# Reading a nanobody interface on a HigB toxin

The surface this nanobody covered was a stretch of β-strands, flanked by helices and by a loop near the end of the target chain. It mixed hydrophobic side chains with arginines and other charged groups, and it belonged to a HigB family toxin from a type II toxin-antitoxin system of Alphaproteobacteria. Every structure and binding effect here was computed, and none was measured.

The target sequence: MRIIARNTITDFAANHPETRAPLEHWFRITKAAEWNTPQEVLASFSKSKVLNAERVRFEIGGGDYRLIAAFDFRRKIVFIKFIGTHAEYDRIDALTVSKH

The starting nanobody: EVQLVESGGGVVQPGGSLRLSCAASGFTVSDYDMFWYRQAAGIERELIASIDSDGDIYYADSVKGRFTISRDNSENTMYLQMNSLRAEDTGLYYCVKILREKTWGYIFRLVWGQGTLVTVSS

Predicted structure:
């Protein structure tokens, strides 16, 4: 998958060094993947949650962090919409955050 | 303040060439992932090229081999060289950057230029 954008991960990890390794792991798996459906994403990230037809929420760093991505499965593109702590995730609307 | 200003669009014959420029202010182009999108009338915007902060480059299949993305750090500018232009390349071309908003965690959204029009016609 093409990931938009790599520097969203590096920016977050710069201020949260404990997330660097798990975010790089997520990036490597996702970049190498050729997923066609949200269900195929769950096969690689079993703790993830399908939010709707295009959005999946991921657990990062043993569940302390959340990542929301929006998928264009036809074009094999992934947009990172949100990265934050579990508490920060609870304060946003996962279906509409960064919708544009 | 982040600003993106596209230029270099115009009218060109099939088989011709154009070079688009994206002048950036408020950030350093080489430190960020940068994108070119295009939009034909009545069609959704399409990602056609990107260059990341490490210099890794993507092209959509529709433009691969004809278009070249680059950047010039001394002018803080991204470029799109478009060769072998076809009628289907007609559209509005946008320079795009990711904007981080830090309110409740890191929220990432797209910042768009106003676009530059490319018309390929005989």
């Amino acid at each position: 998958m093409r990931i938009i954008a790599r520097n969203t991960i590096t920016d977050f990890a710069a201020n949260h060094p404990e997330t660097r390794a798990p975010l790089e792991h997520w990036f490597r798996i996702t970049k190498a993947a050729e997923w066609n459906t949200p269900q195929e994403v769950l096969a690689s990230f079993s703790k993830s949650k399908v939010l709707n037809a295009e959005r999946v929420r991921f657990e990062i760093g043993g569940g302390d962090y959340r990542l929301i991505a929006a998928f264009d499965f036809r074009r094999k593109i992934v947009f990172i919409k949100f990265i934050g702590t579990h508490a920060e995730y609870d304060r946003i609307d996962a279906l509409t955050v960064s919708k544009h | 303040e982040v600003q993106l200003v596209e230029s270099g669009g115009g009218v060109v014959q099939p088989g011709g060439s154009l070079r688009l420029s994206c002048a950036a202010s408020g950030f350093t182009v080489s430190d960020y992932d940068m994108f070119w999108y295009r939009q034909a009338a009545g069609i959704e915007r399409e990602l056609i090229a990107s260059i990341d902060s490490d210099g890794d480059i993507y092209y959509a299949d529709s433009v691969k081999g004809r278009f070249t993305i680059s950047r010039d750090n001394s002018e803080n500018t991204m470029y799109l060289q478009m060769n072998s232009l076809r009628a289907e390349d007609t559209g509005l071309y946008y320079c795009v950057k990711i904007l981080r908003e830090k309110t409740w965690g890191y929220i990432f959204r797209l910042v768009w230029g106003q676009g530059t029009l490319v018309t390929v016609s005989s």

Residues are numbered sequentially along each chain, without an antibody numbering scheme. Every substitution was made in the binder, and each variant was compared with the best design so far, the incumbent.

## 1. Glycine in place of Leu110

With glycine in place of Leu110, predicted binding paralleled the incumbent's. This CDR3 leucine only grazed the target's His100, as did glycine, so the side chain probably contributed little. The starting design stayed.

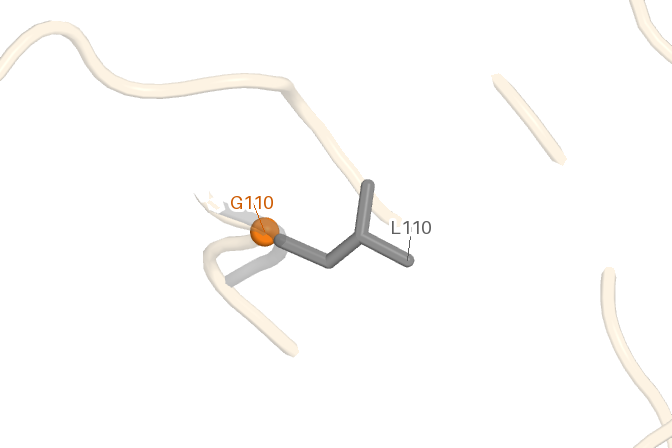
Glycine in place of Leu110, with the old side chain gray and the new residue orange; target residues, blue elsewhere, are too distant to appear. Only one of the repeated predictions is pictured each time, with dashes for its possible hydrogen bonds; the discussion ignores those that don't recur across predictions.

## 2. Glutamate in place of Asp33

Given glutamate in place of Asp33, the complex was predicted to be about as stable as before. In CDR1, aspartate lay against the target's Ala5 and Asn7 and hydrogen-bonded to the backbone of its Arg6. The longer glutamate kept Ala5 and reached target Arg2 for a salt bridge, while binder Ile107 lost contact with target Ser98. Gains and losses apparently cancelled, and aspartate stayed.

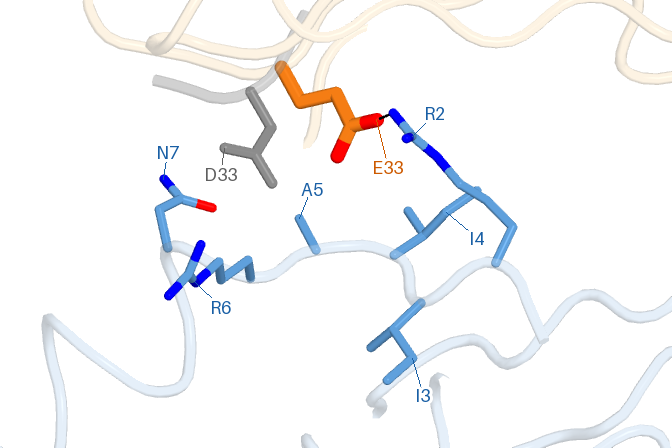
Glutamate in place of Asp33, near target Arg2, Ala5, Arg6 and Asn7.

## 3. Leucine in place of Ile107

Against the incumbent, leucine in place of Ile107 lowered predicted affinity. This CDR3 isoleucine rested on the target's loop residues Val97 and Ser98. The variant could not be placed reliably, but since the side chains are isomers, shape may have mattered here.

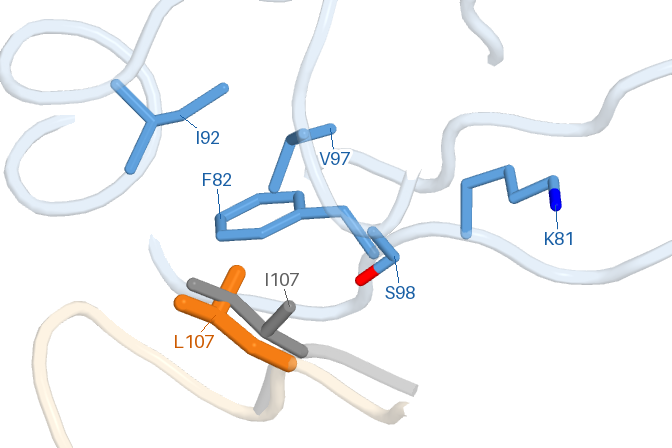
Leucine in place of Ile107, near target Phe82, Val97 and Ser98.

## 4. Isoleucine in place of Tyr106

Introducing isoleucine in place of Tyr106 brought a steep decline in predicted binding. The CDR3 tyrosine leaned on the target's Phe12, hydrogen-bonded to its Asn15 and paired backbones with its Ile83. No dependable model of the variant emerged, though losing both ring and hydroxyl was a plausible cause.

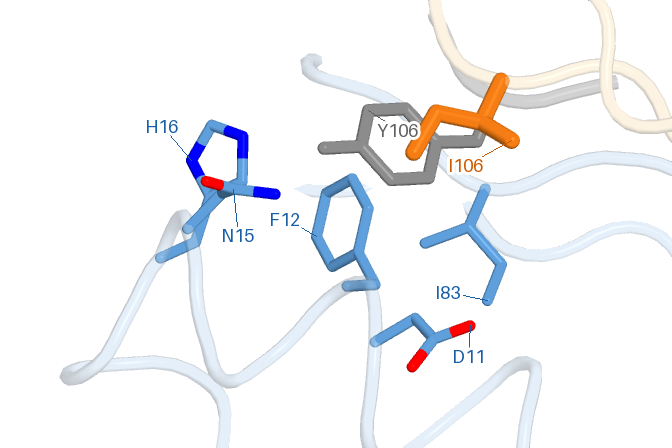
Isoleucine in place of Tyr106, near target Phe12, Asn15 and Ile83.

## 5. Tyrosine in place of Gly105

The variant with tyrosine in place of Gly105 fell far short of the incumbent in predicted binding. This CDR3 glycine skimmed the target's Phe82, Ile83, Gly84 and Glu88. The new arrangement was uncertain, but a bulky ring may have had no room so near that strand.

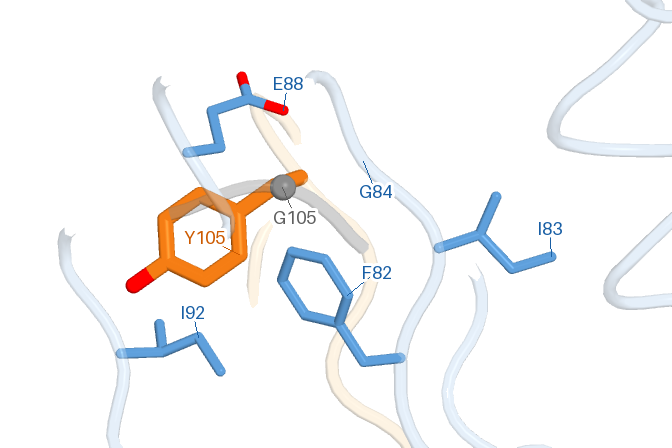
Tyrosine in place of Gly105, near target Phe82, Ile83, Gly84 and Glu88.

## 6. Asparagine in place of Ile107

Once the binder acquired asparagine in place of Ile107, the complex was expected to be less stable. A polar amide was presumably a poor substitute for isoleucine's hydrocarbon against the target's Val97, although no trustworthy structure was available to confirm it.

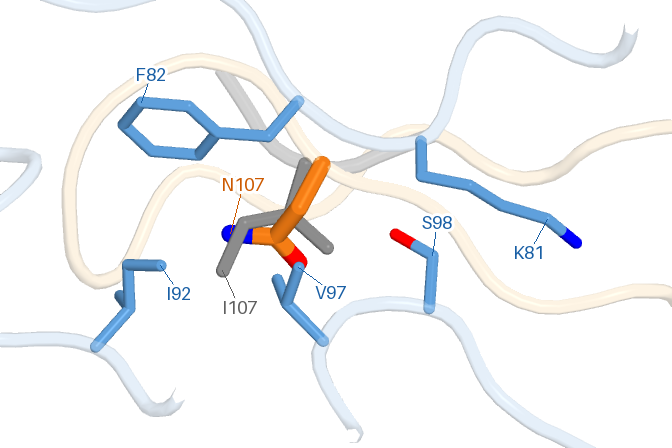
Asparagine in place of Ile107, near target Phe82, Val97 and Ser98.

## 7. Asparagine in place of Phe108

Asparagine in place of Phe108 kept predicted affinity near the incumbent's baseline. This CDR3 phenylalanine contacted the target's Thr8 and its strand from Ile80 to Ile83. Asparagine traded that packing for hydrogen bonds to Thr8 and the Ile80 backbone, while preserving its own backbone bonds to target Lys81 and Ser98. Contacts elsewhere came and went. The ring seemed dispensable, but the variant was not kept.

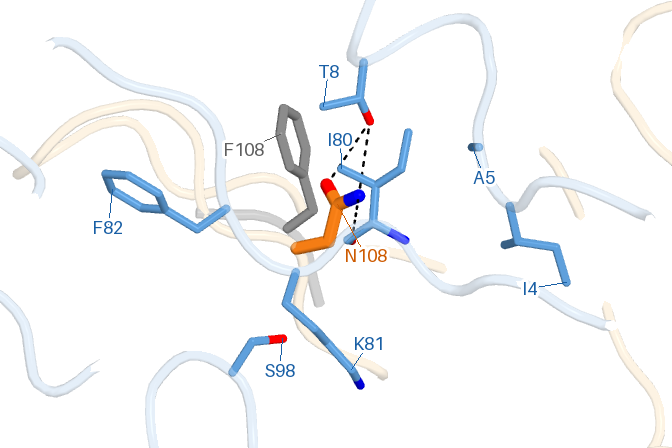
Asparagine in place of Phe108, near target Thr8, Ile80, Lys81 and Ser98.

## 8. Asparagine in place of Ser53

Putting asparagine in place of Ser53 produced no clear shift in predicted binding. This CDR2 serine brushed the target's Arg6, and asparagine brushed the neighbouring Asn7 instead. Neither engaged firmly, and the incumbent stood.

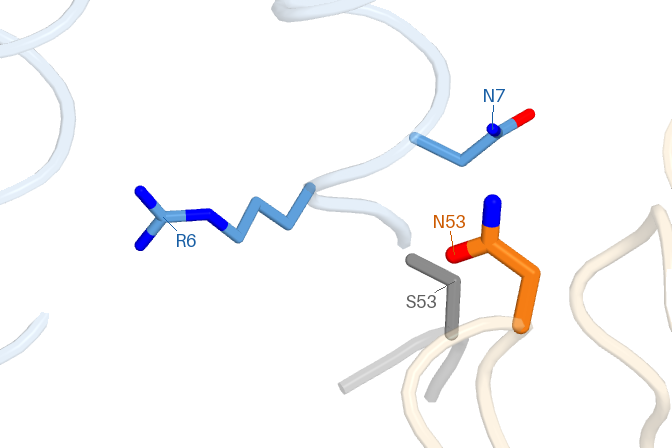
Asparagine in place of Ser53, near target Arg6 and Asn7.

## 9. Histidine in place of Tyr32

With histidine in place of Tyr32, the variant underperformed the incumbent in computed binding. The CDR1 tyrosine made only glancing contact with the target's Asn7, and the variant's placement was unresolved, so the contacts did not explain the loss.

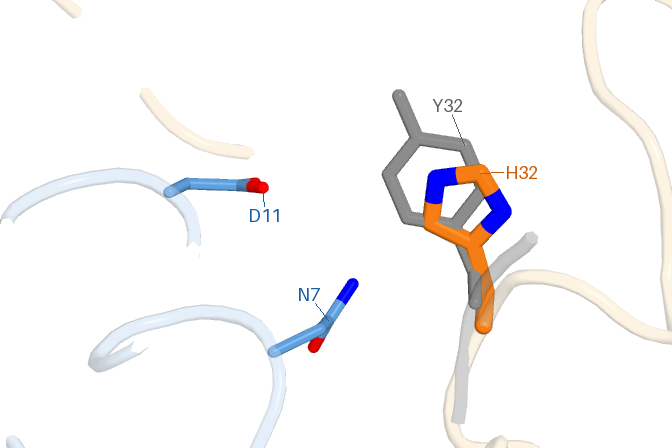
Histidine in place of Tyr32, near target Asn7 and Asp11.

## 10. Tryptophan in place of Phe108

With tryptophan in place of Phe108, the predicted complex was less stable. Phenylalanine already lay between the target's Thr8 and the strand around its Lys81. The larger indole may have crowded the backbone pairing there, though no reliable geometry was obtained.

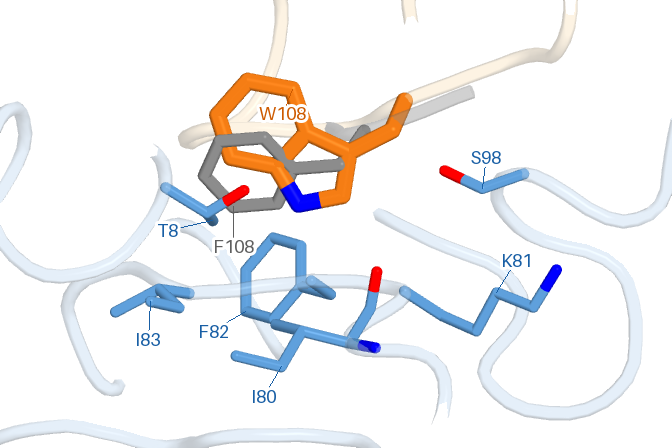
Tryptophan in place of Phe108, near target Thr8, Ile80 and Lys81.

## 11. Threonine in place of Gly105

Relative to the incumbent, threonine in place of Gly105 reduced predicted affinity. The variant could not be confidently positioned. Even a modest side chain seemed unwelcome beside the target's Gly84 and Glu88, perhaps for lack of space, or because the loop needed glycine's backbone freedom.

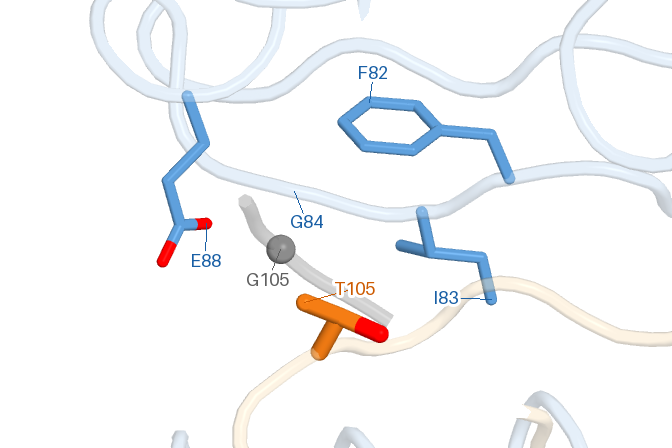
Threonine in place of Gly105, near target Phe82, Gly84 and Glu88.

## 12. Valine in place of Phe108

Introducing valine in place of Phe108 improved predicted binding, and this variant became the incumbent. Valine's packing narrowed to the target's Ile80 and Lys81, and its backbone bonds to target Lys81 and Ser98 survived. A compact, β-branched residue favors strand geometry, which may explain its advantage over phenylalanine, asparagine and tryptophan.

The rest of the interface adjusted too. The binder's Asp33 and Ser53 gained hydrogen bonds to target Asn7, and binder Leu47 moved from target Ile77 to Phe79. Meanwhile, Asp33 left target Ala5, and binder Asp54 lost its salt bridge with target Arg6.

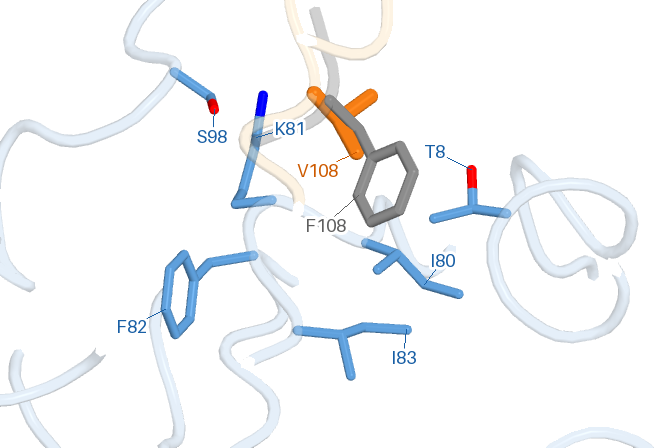
Valine in place of Phe108, near target Ile80, Lys81 and Ser98.

## 13. Proline in place of Gly105

The variant carrying proline in place of Gly105 trailed the new incumbent badly in predicted binding. Glycine's backbone now hydrogen-bonded to the target's Glu88. Proline lacks an amide hydrogen and restricts the backbone, and either could have hurt, but the bound arrangement remained uncertain.

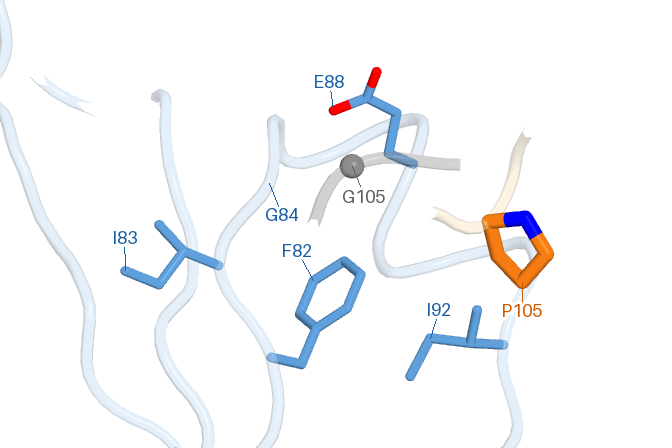
Proline in place of Gly105, overlaid on the earlier design's pose near target Gly84 and Glu88.

## 14. Leucine in place of Trp104

When the binder acquired leucine in place of Trp104, the complex was predicted to be more stable. In the incumbent, this CDR3 tryptophan rested on the target's Arg91. Leucine kept that contact and also met target Glu88 and Ile92, suggesting that the smaller side chain nestled better against this helix and its end. It was carried forward with Val108.

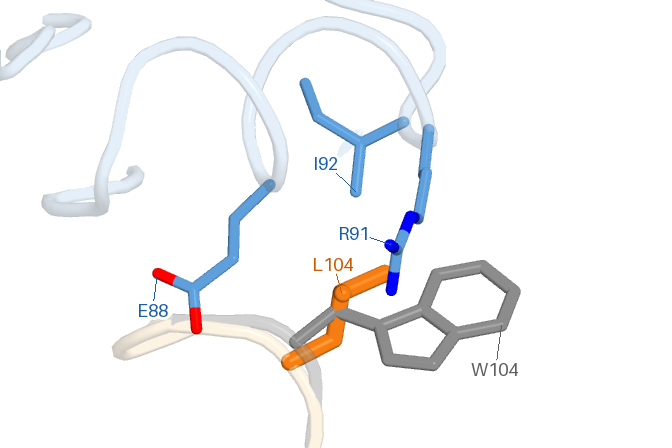
Leucine in place of Trp104, near target Glu88, Arg91 and Ile92.

## 15. Tyrosine in place of Gly105

With the updated incumbent as baseline, tyrosine in place of Gly105 again sharply lowered predicted affinity. Glycine had retained its backbone bond to the target's Glu88, whereas the variant yielded no credible complex. Shrinking the neighbouring binder residue had apparently not made room for a ring.

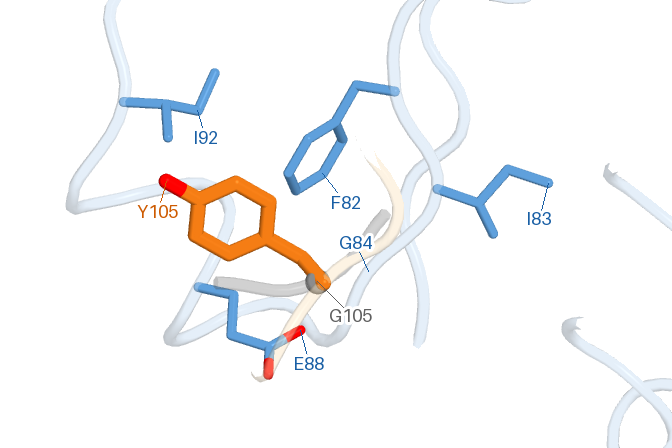
Tyrosine in place of Gly105, near target Gly84, Glu88 and Ile92.

## 16. Leucine in place of Asp33

Putting leucine in place of Asp33 gave a large decline in predicted binding. Aspartate by then only lightly touched the target's Ala5 and Asn7, yet the variant docked differently, with leucine against target Arg28. Those light contacts hardly explained so large an effect. Since glutamate had been tolerated earlier, an acidic group may have suited this arginine-bearing patch.

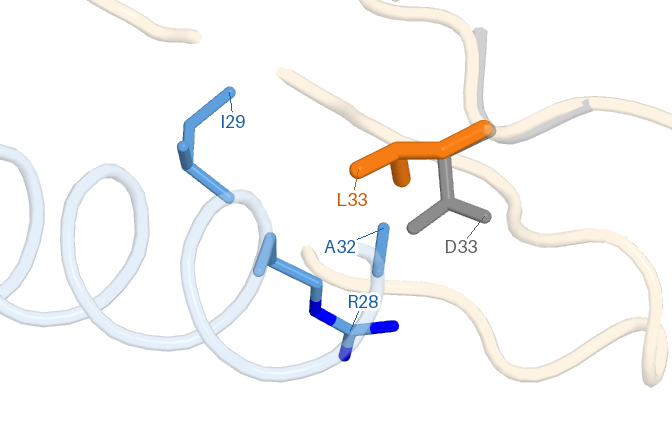
Leucine in place of Asp33, with the old binder overlaid on the new pose near target Arg28, Ile29 and Ala32.

## 17. Leucine in place of Ile107

In this background, the variant with leucine in place of Ile107 greatly underperformed the incumbent in predicted binding. Both isomers contacted the target's Phe82 and Val97, although binder Arg100 lost its hydrogen bond to target Thr8. That change seemed small for such a drop. Isoleucine's β-branch may have helped keep CDR3 extended, which would also fit the asparagine result.

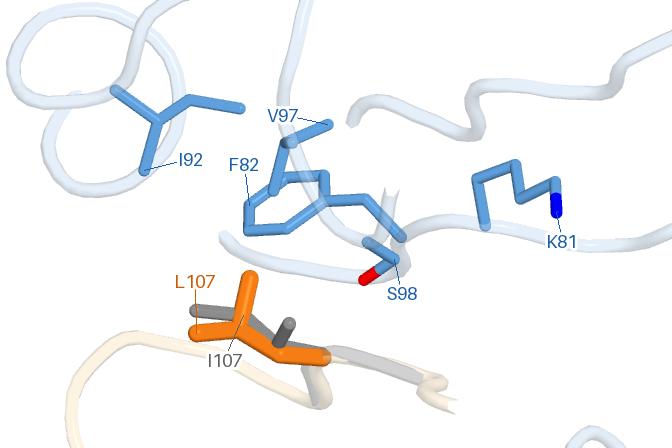
Leucine in place of Ile107, near target Phe82, Ile92 and Val97.

## 18. Isoleucine in place of Ser50

Given isoleucine in place of Ser50, the complex was expected to be more stable. This CDR2 serine scarcely reached the target's Arg2 and Ile4, whereas isoleucine settled against Ile4, plausibly covering more of that hydrophobic side chain. Binder Arg100 also gained a hydrogen bond to target Asn7, and binder Arg109 met target Ser98. The substitution was kept.

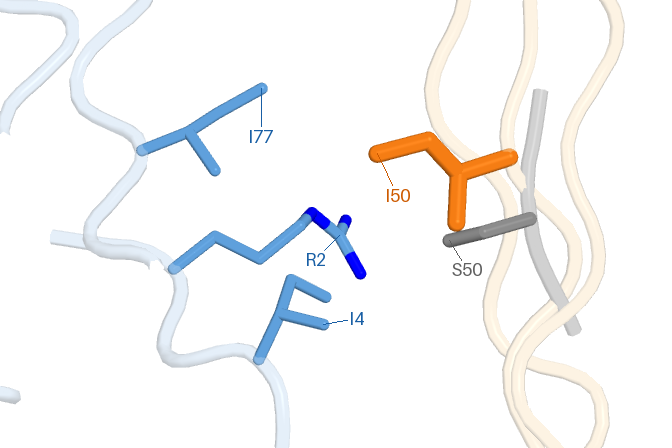
Isoleucine in place of Ser50, near target Arg2, Ile4 and Ile77.

## What this target asked of a binder

The best design overall combined Ile50, Leu104 and Val108. Its predicted binding was far better than the starting design's, and its interface was modelled with confidence.

Its sequence: EVQLVESGGGVVQPGGSLRLSCAASGFTVSDYDMFWYRQAAGIERELIAIIDSDGDIYYADSVKGRFTISRDNSENTMYLQMNSLRAEDTGLYYCVKILREKTLGYIVRLVWGQGTLVTVSS

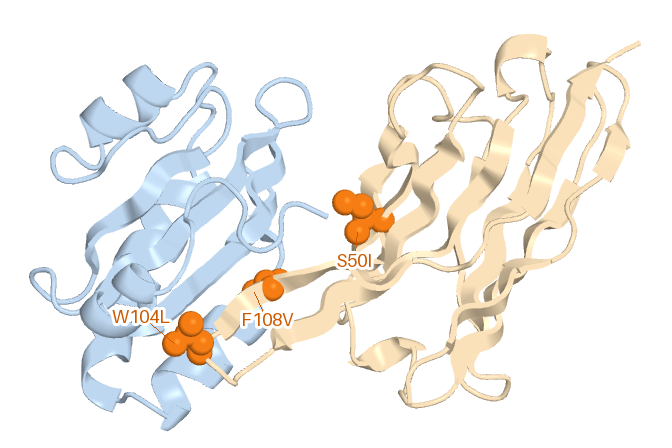
The final complex, with the target pale blue, the binder pale orange and the substituted side chains as orange spheres.

The predictions favored a CDR3 running alongside the target's strand, with binder Tyr106 and Val108 pairing backbones with target Ile83 and Lys81. Along that stretch they preferred leucine at 104 against the helix, glycine at 105, tyrosine at 106 for target Asp11, Phe12 and Asn15, isoleucine at 107 for target Phe82 and Val97, and a small β-branched hydrophobe at 108.

Around that core, they favored hydrophobic cover for target Ile4, supplied by binder Ile50 alongside Phe35. The final model also matched charges, pairing binder Asp52 and Asp56 with target Arg2 and binder Lys102 with target Asp11, though no variant tested those residues.

The predictions argued against replacing the binder's Gly105, stripping the ring from Tyr106, exchanging Ile107 even for its isomer, or placing tryptophan at 108. In CDR1, they favored tyrosine over histidine at 32 and an acidic side chain over leucine at 33.